Substitutions in a nanobody against a DOMON-like domain-containing protein

The target is a DOMON-like domain-containing protein from Pseudomonadota.

Target sequence: MPALLCHRASPLPPLSACSLSLAWQEDGALQLCYRLIGDISALRLPPLSPAPGFADGLWQHSCCELFVAEGERGYREFNFAPSGNWAAYAFSDYRVRRDWVPDAQPRIRVSHSPSAFELQVDLPAALLPPARPLQLGATAVIETTTPELSYWALQHAGERPDFHRRESFVLSLP

Starting nanobody, numbered sequentially along the chain: QVQLVESGGGLVQPGRSLRLSCAASGYTGRFREMAWYRQAPGKQRELVASILSNGVTFYADSVKGRFTISRDNGKNTVYLQMNSLKPEDTAVYYCNVDDGGYWGQGTQVTVSS

Folding the sequences together gives this model.
Amino acid sequence: MPALLCHRASPLPPLSACSLSLAWQEDGALQLCYRLIGDISALRLPPLSPAPGFADGLWQHSCCELFVAEGERGYREFNFAPSGNWAAYAFSDYRVRRDWVPDAQPRIRVSHSPSAFELQVDLPAALLPPARPLQLGATAVIETTTPELSYWALQHAGERPDFHRRESFVLSLP
Amino acid sequence: QVQLVESGGGLVQPGRSLRLSCAASGYTGRFREMAWYRQAPGKQRELVASILSNGVTFYADSVKGRFTISRDNGKNTVYLQMNSLKPEDTAVYYCNVDDGGYWGQGTQVTVSS
């Protein structure tokens, strides 16, 4: 189970672990589970929306993210919020958006306890590039009640938290 | 929709200072990161400085000690104080925010005698 690491330029919240598990489903969907272990009451987690859908700006608050390489320089970014809201973007180069209208939507489920928070995503195959293996970057922004933001990734590529760096897309998924 | 407007560029002599500002509108929240990039003719766009919502800053080596980035979270505005300007600082300066690739139109800075 790969671990996400808190970037040293951001304050460490009262969490002992942040991890991702992922598995292919029979229908070709990718199931993700982001798991936070620690004092969950110290986190600011957006509450479940009664009508979850696409929303911009989810990264301003606690938000789990997946980056998927597409060709030499392109990629897709997915944001998954504890509210069940989501976003999906396509890029032709480092931080250069290209037009893309997703033709499916992820489904998000969450569970809470005092010591653990889980965010599960069913990510439809239609949202993923067809080439294999996939090269993935997995990240999270975690907001505390103080508030402070911390930036978590499988690998950080530099002195600033920058989830869009290709060097951070270190997870190969065949 | 987010709109970014840069201002404060101009023609100055080496050793002088300029202060750039960038106002972001069309969004009521607080950006996680605000940044200045620059692009000289024939070169790739490069990071100059960035600042997180908690005030932590990052600078390119070429500008450390001369440039200072700051932000006003209440106005969603980012500033770049550029001191001791050199001819190699000549470029179009762009602001960027972390909302998925929004860029301003840029402001020209020219350092020449």

Nothing here is measured experimentally; the structures and the effects on binding are all computed predictions.

Round 1 makes R32I/Y102E in the nanobody, removing a positive charge from CDR1 and putting an acid in CDR3. The starting design cannot be placed reliably on the target, so none of its residues has contacts we can assign. The pair is predicted to be deleterious. The variant's placement is just as uncertain, and the starting design remains the current lead.

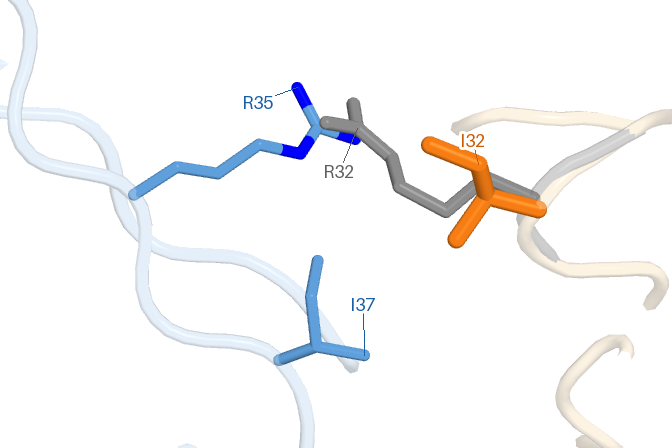
R32I near target R35 and I37, with the old binder overlaid on the new pose, the old side chain gray, the new one orange and target residues blue. These views use one predicted model apiece and draw its polar contacts as dashes; some don't hold up in repeat predictions, and the text doesn't count them.

Round 2 tries R30K/Y102D, keeping the CDR1 charge while trading the CDR3 tyrosine for a short acid. The variant is predicted to bind worse, and it has no dependable pose. Both acids at binder position 102 come with a second substitution, so neither can be blamed alone.

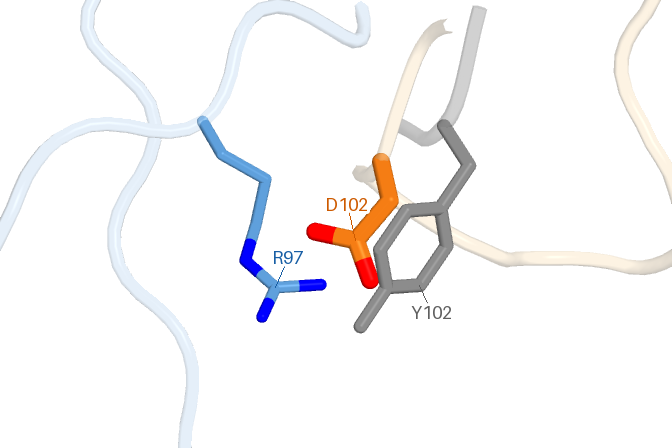
Y102D with target R97.

In round 3, R32G/L52I/G100L strips a side chain from CDR1, moves a branch point in CDR2 and adds a hydrophobic group to CDR3. Predicted binding is worse. No trustworthy interface emerges to show which change matters.

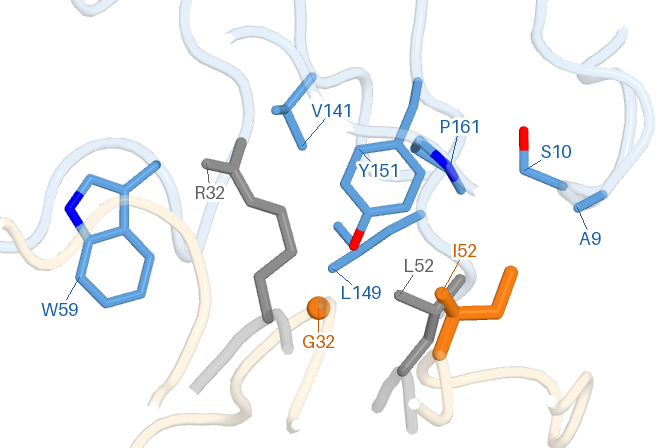
R32G and L52I with target W59, V141, Y151 and P161.

Round 4 makes CDR3 bulkier and more positive with D98Y/G101K. This is predicted to destabilize the complex. The nanobody's position stays unresolved, leaving no structural explanation.

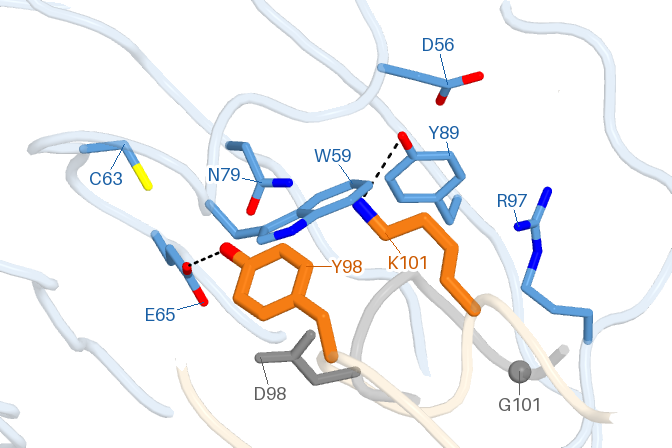
D98Y and G101K among target residues including D56, W59, E65 and Y89.

Round 5, R30G/L52Q, removes an arginine from CDR1 and makes the CDR2 leucine polar. The combination is predicted to be deleterious, again without a pose firm enough to interpret.

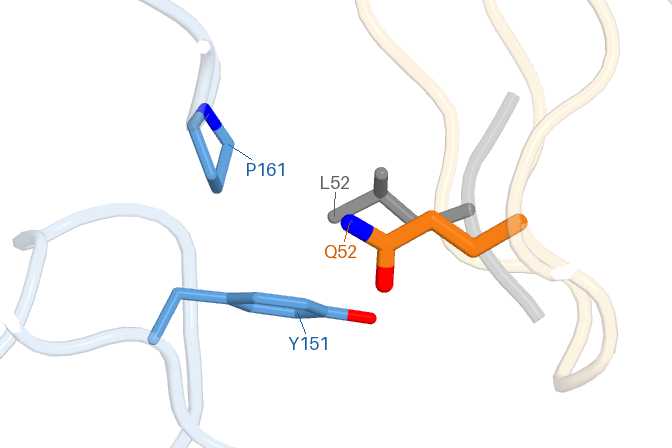
L52Q with target Y151 and P161.

Round 6 replaces small residues in CDR2 and CDR3 with acids, S50D/G101D. The nanobody is predicted to bind worse. Carboxylates are costly to bury without a partner, but the model is too uncertain to say whether that happens here.

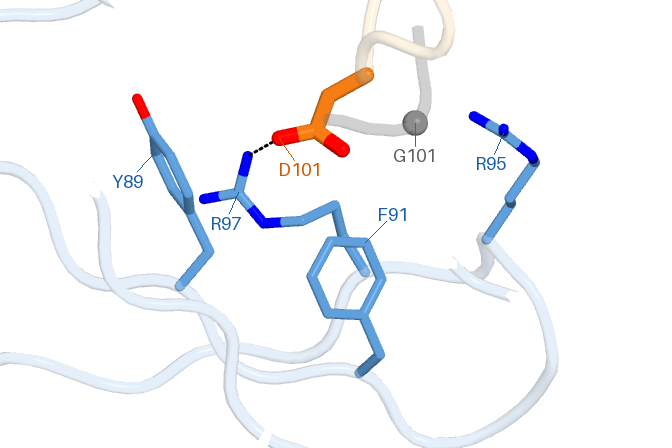
G101D with target Y89, F91, R95 and R97.

Round 7 changes all three loops through R32L/S53N/D99N, neutralizing a base and an acid. The prediction is a less stable complex. Removing those charges does not, in this combination, produce a defined binding mode.

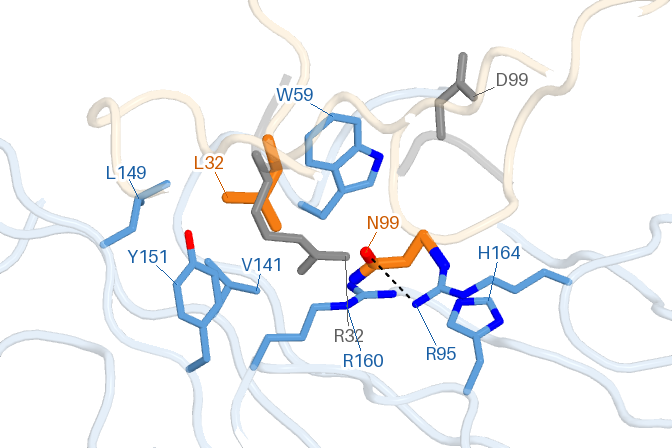
R32L and D99N with target W59, R95, Y151 and R160.

In round 8, D98F/G100V/Y102F makes CDR3 considerably more hydrophobic. The set is predicted to be deleterious. The pose is still unsettled, which suggests that extra nonpolar surface is not sufficient in itself.

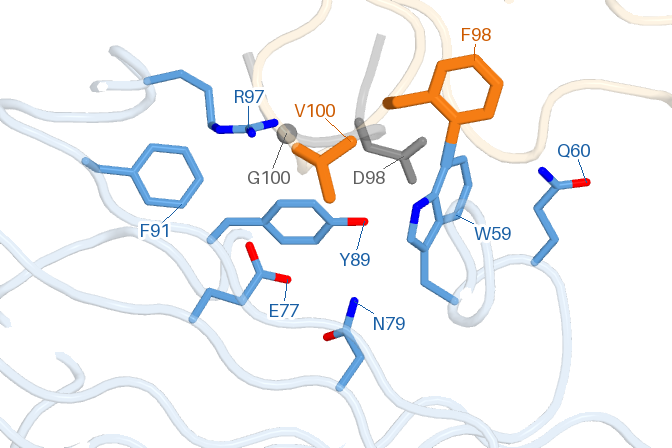
D98F and G100V with target W59, Q60, Y89 and F91.

Round 9 takes a ring out of CDR2 and adds an arginine at the base of CDR3, F58A/N96R. Binding is predicted to be worse, with no reliable contacts to account for it. The starting design is still the current lead.

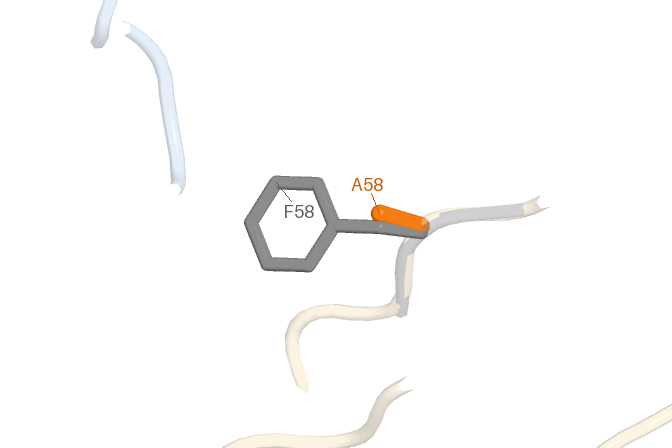
F58A, with the old binder overlaid on the new pose and no target residue near enough to draw.

Round 10 makes L52I/G55N in CDR2, where neither old residue has an assignable partner. This variant is predicted to bind far better and becomes the current lead. There is now a well-defined pose, with binder I52 resting against target A9, Y151 and P161, while binder N55 makes no consistent contact.

A compact, branched side chain plausibly suits that surface of methyl group, aromatic ring and proline. Still, L52I was also part of the unfavorable set in round 3. The asparagine may help by shaping the CDR2 turn, or the other substitutions in round 3 may have masked a benefit of isoleucine.

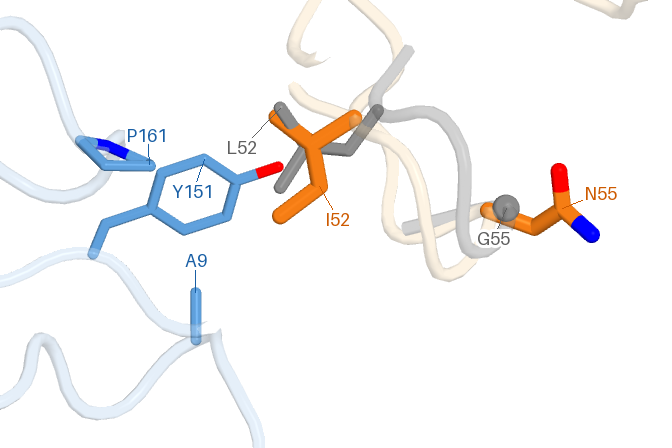
L52I and G55N with target A9, Y151 and P161.

Round 11 applies R32W/S53G/D99F. In the current lead, binder R32 lies against target W59, V141, Y151 and F163, with a salt bridge to E65 and a backbone hydrogen bond to Y151. Binder S53 touches target L149 and hydrogen-bonds to Y151. Binder D99 meets target W59 and H164, bonding to the latter through its backbone, and sits near the target acids E65 and E77. Together the substitutions are predicted to stabilize the complex, and all three are carried forward.

The pose shifts. Binder W32 occupies the same hydrophobic patch and hydrogen-bonds to the backbone of target P161, G53 only grazes target L149 and Y151, and F99 lies against target R95, R160 and D162. Binder R30 moves from target L149 to W59 and Q60, and I52 reaches target R160. Binder G29 loses its backbone bond to target Q60, and binder E33 its salt bridge to target R95. An indole probably suits the aromatic patch better than arginine does, and removing D99 may relieve charge repulsion, though the contributions cannot be separated.

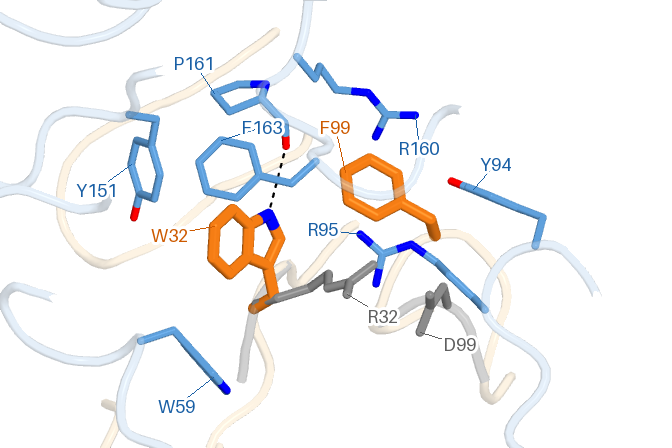
R32W and D99F with target W59, R95, Y151, R160 and F163, the old binder overlaid on the new pose.

Round 12 tests R30I/W32R/F99I. Binder R30 leans on target W59 and Q60, W32 fills the hydrophobic patch, and F99 covers target R95, R160 and D162. The result is predicted to bind far worse, and the current lead stands. The defined pose disappears. Losing both aromatic faces is a likely cause, but arginine at 32 was compatible with a pose in round 10, so that reversion may not be the whole explanation.

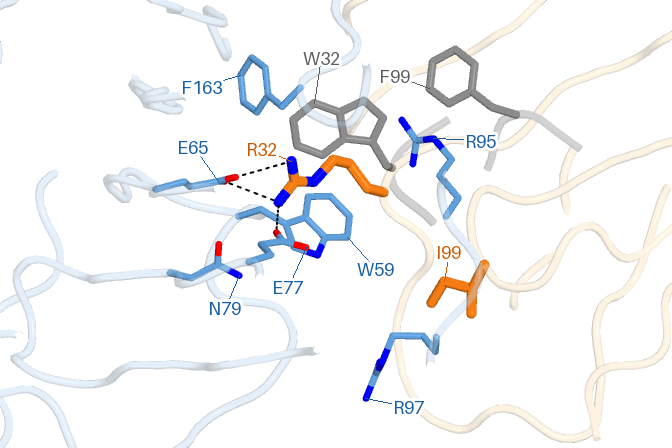
W32R and F99I with target W59, E65, R95 and F163.

Round 13 brings I52Y/F58Q. Binder I52 sits against target Y151, R160 and P161, and F58 spans target A9 and the loop from E159 to P161. The pair is predicted to be strongly deleterious and is dropped. The variant can no longer be placed with confidence. Tyrosine may be too large for position 52, and glutamine may be a poor replacement for the ring at 58.

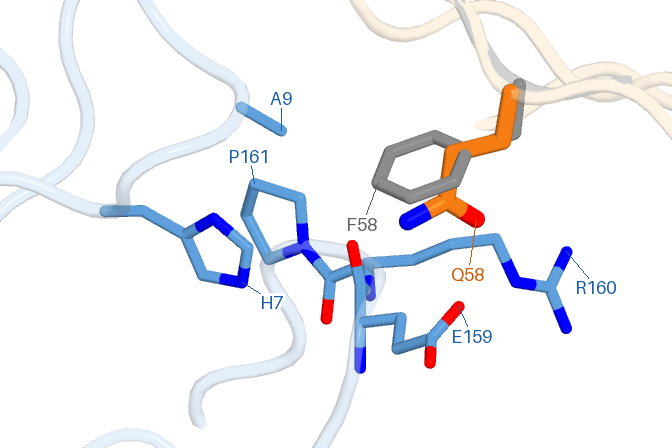
F58Q with target A9, E159, R160 and P161, the variant overlaid on the earlier design's pose.

Round 14 makes N54Y/F58W. Binder N54 only brushes target L149, while F58 lies along target A9, E159, R160 and P161. These substitutions are predicted to be beneficial, and the variant becomes the current lead.

Binder Y54 now extends over target P147, E148 and L149 and hydrogen-bonds to E143. Binder W58 lies against target E159 and R160 and hydrogen-bonds to the glutamate. Elsewhere, binder R30 gains a bond to the backbone of target Q60, and I52 loses touch with target R160. Each new side chain offers a broad ring and a hydrogen-bond donor beside a target acid, which could explain the gain, although neither is tested alone.

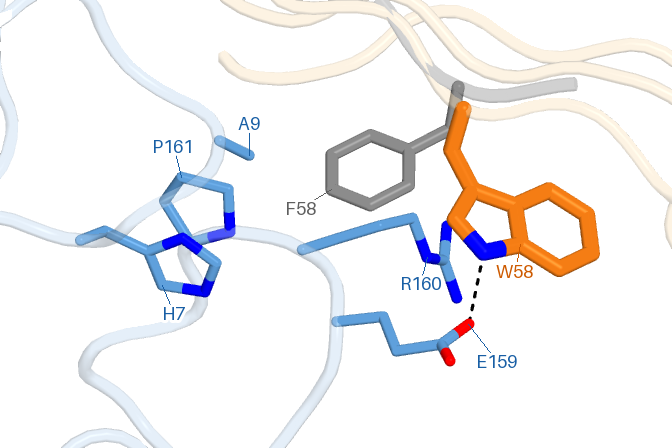
F58W with target H7, A9, E159, R160 and P161.

Round 15 is G53K/Y54D/F99Q. Binder G53 sits at the edge of target L149 and Y151, Y54 bonds to target E143, and F99 rests on target R95, R160 and D162. The set is predicted to destabilize the complex severely and is not kept. No reliable pose remains. Judging from the current lead, aspartate at 54 would face target E143 and E148, lysine might crowd position 53, and two rings would be lost from the interface.

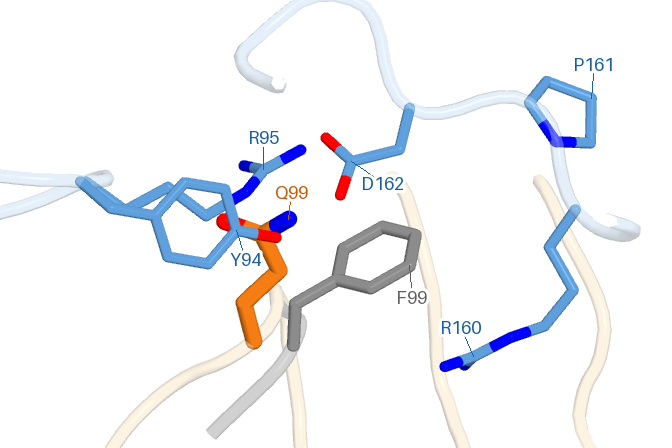
F99Q with target Y94, R95, R160 and D162, the variant overlaid on the earlier design's pose.

Round 16 tries T28G/V56F. Binder T28 has no lasting contact, and V56 nestles against target A9, S10, Y151 and P161. The change is predicted to be roughly neutral, so the current lead stays.

Binder F56 keeps target A9, S10 and P161 and reaches H7 and R160, but gives up Y151. Binder S50 gains packing against target R160, and N55 meets target E148 and bonds to the backbone of L149. Against that, binder R30 loses its bond to target Q60, and W32 its packing with target P161. The gains and losses appear to cancel.

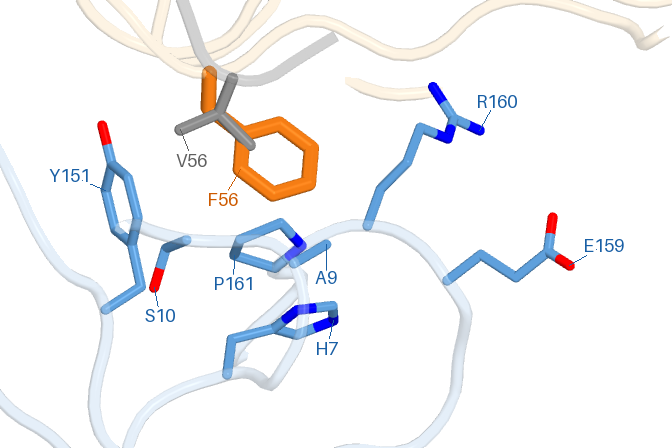
V56F with target H7, A9, S10, Y151, R160 and P161.

Round 17 makes F31M/F99Y. Binder F31 has only a glancing contact with target W59, and F99 lies on target R95, R160 and D162. Predicted binding is far worse, and the pair is discarded.

Binder M31 has no persistent partner, while Y99 keeps the phenylalanine's neighbors and adds a hydrogen bond to the backbone of target P161. Those local contacts do not explain so large a loss. The clue may be binder W32, which trades packing against target V141 and Y151 for contact with Q60 and L149 and a hydrogen bond to Y151. Binder R30 also loses its bond to target Q60. Either substitution could be unseating the tryptophan, by altering support within CDR1 or by nudging the interface from CDR3.

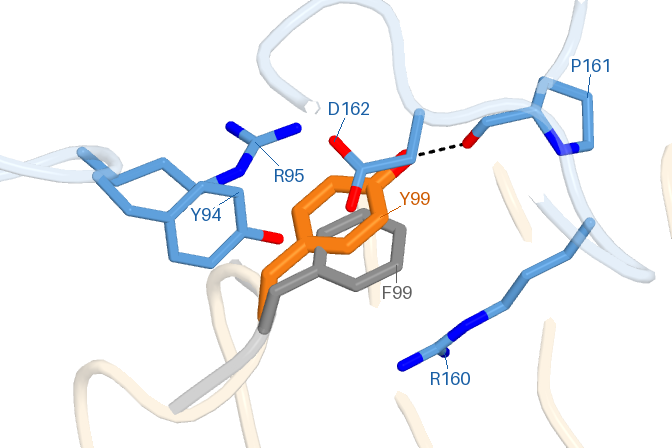
F99Y with target Y94, R95, R160, P161 and D162.

Round 18 tests I52W/W58L. Binder I52 touches target Y151 and P161, and W58 covers target E159 and R160 while bonding to E159. The variant is predicted to bind much worse and is set aside.

Binder W52 contacts target A9, Y151, R160 and P161, but L58 retains only target R160. New hydrogen bonds link binder Y37 to target R160 and the binder G53 backbone to target Y151, while binder S50 loses its bond to target R160 and V56 its contact with target P161. The bulk at 52 may disturb its neighbors, and leucine cannot replace the indole's hydrogen bond.

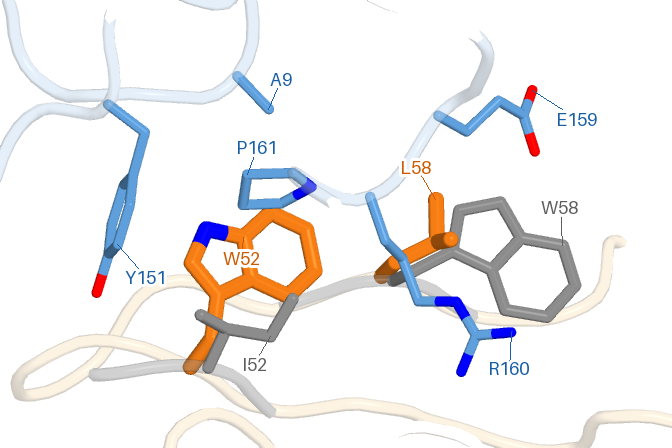
I52W and W58L with target A9, Y151, E159, R160 and P161.

The best design overall is the one from round 14, carrying R32W/L52I/S53G/N54Y/G55N/F58W/D99F. It has a confidently modelled interface and is predicted to bind far better than the starting nanobody.

Final sequence: QVQLVESGGGLVQPGRSLRLSCAASGYTGRFWEMAWYRQAPGKQRELVASIIGYNVTWYADSVKGRFTISRDNGKNTVYLQMNSLKPEDTAVYYCNVDFGGYWGQGTQVTVSS

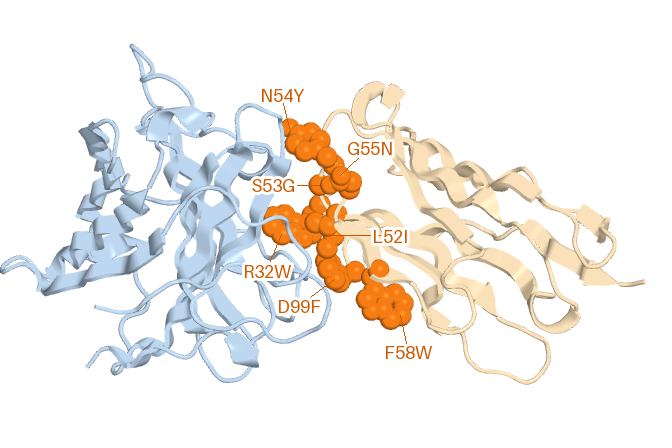
The whole final complex, with the target pale blue, the binder pale orange and side chains that differ from the start as orange spheres.

The predictions favor well-placed aromatic side chains around a compact hydrophobic center. Tryptophan at binder position 32 covers target W59, V141, Y151 and F163 and bonds to the P161 backbone, while phenylalanine at 99 lies against target R95, R160 and D162. At binder positions 54 and 58, the favored rings can also donate hydrogen bonds, tyrosine to target E143 and tryptophan to target E159. Binder I52 and V56 cover target Y151 and P161, with phenylalanine apparently tolerated at 56. Around them, binder E33, L47 and S50 hold target R160 through a salt bridge, packing and a hydrogen bond, respectively, and binder R30 bonds to the backbone of target Q60. Binder G53 and N55 contribute little direct contact but belong to the favored combinations.

The predictions disfavor combinations that replace the interface rings with aliphatic, polar or charged residues, put a large aromatic at binder position 52, or bring an acid near the target's glutamates. These preferences are inferred from grouped substitutions, and even a conservative pair such as F31M/F99Y is predicted to be costly. An extra hydrogen bond is expected to be worth little if the packing around it is disturbed.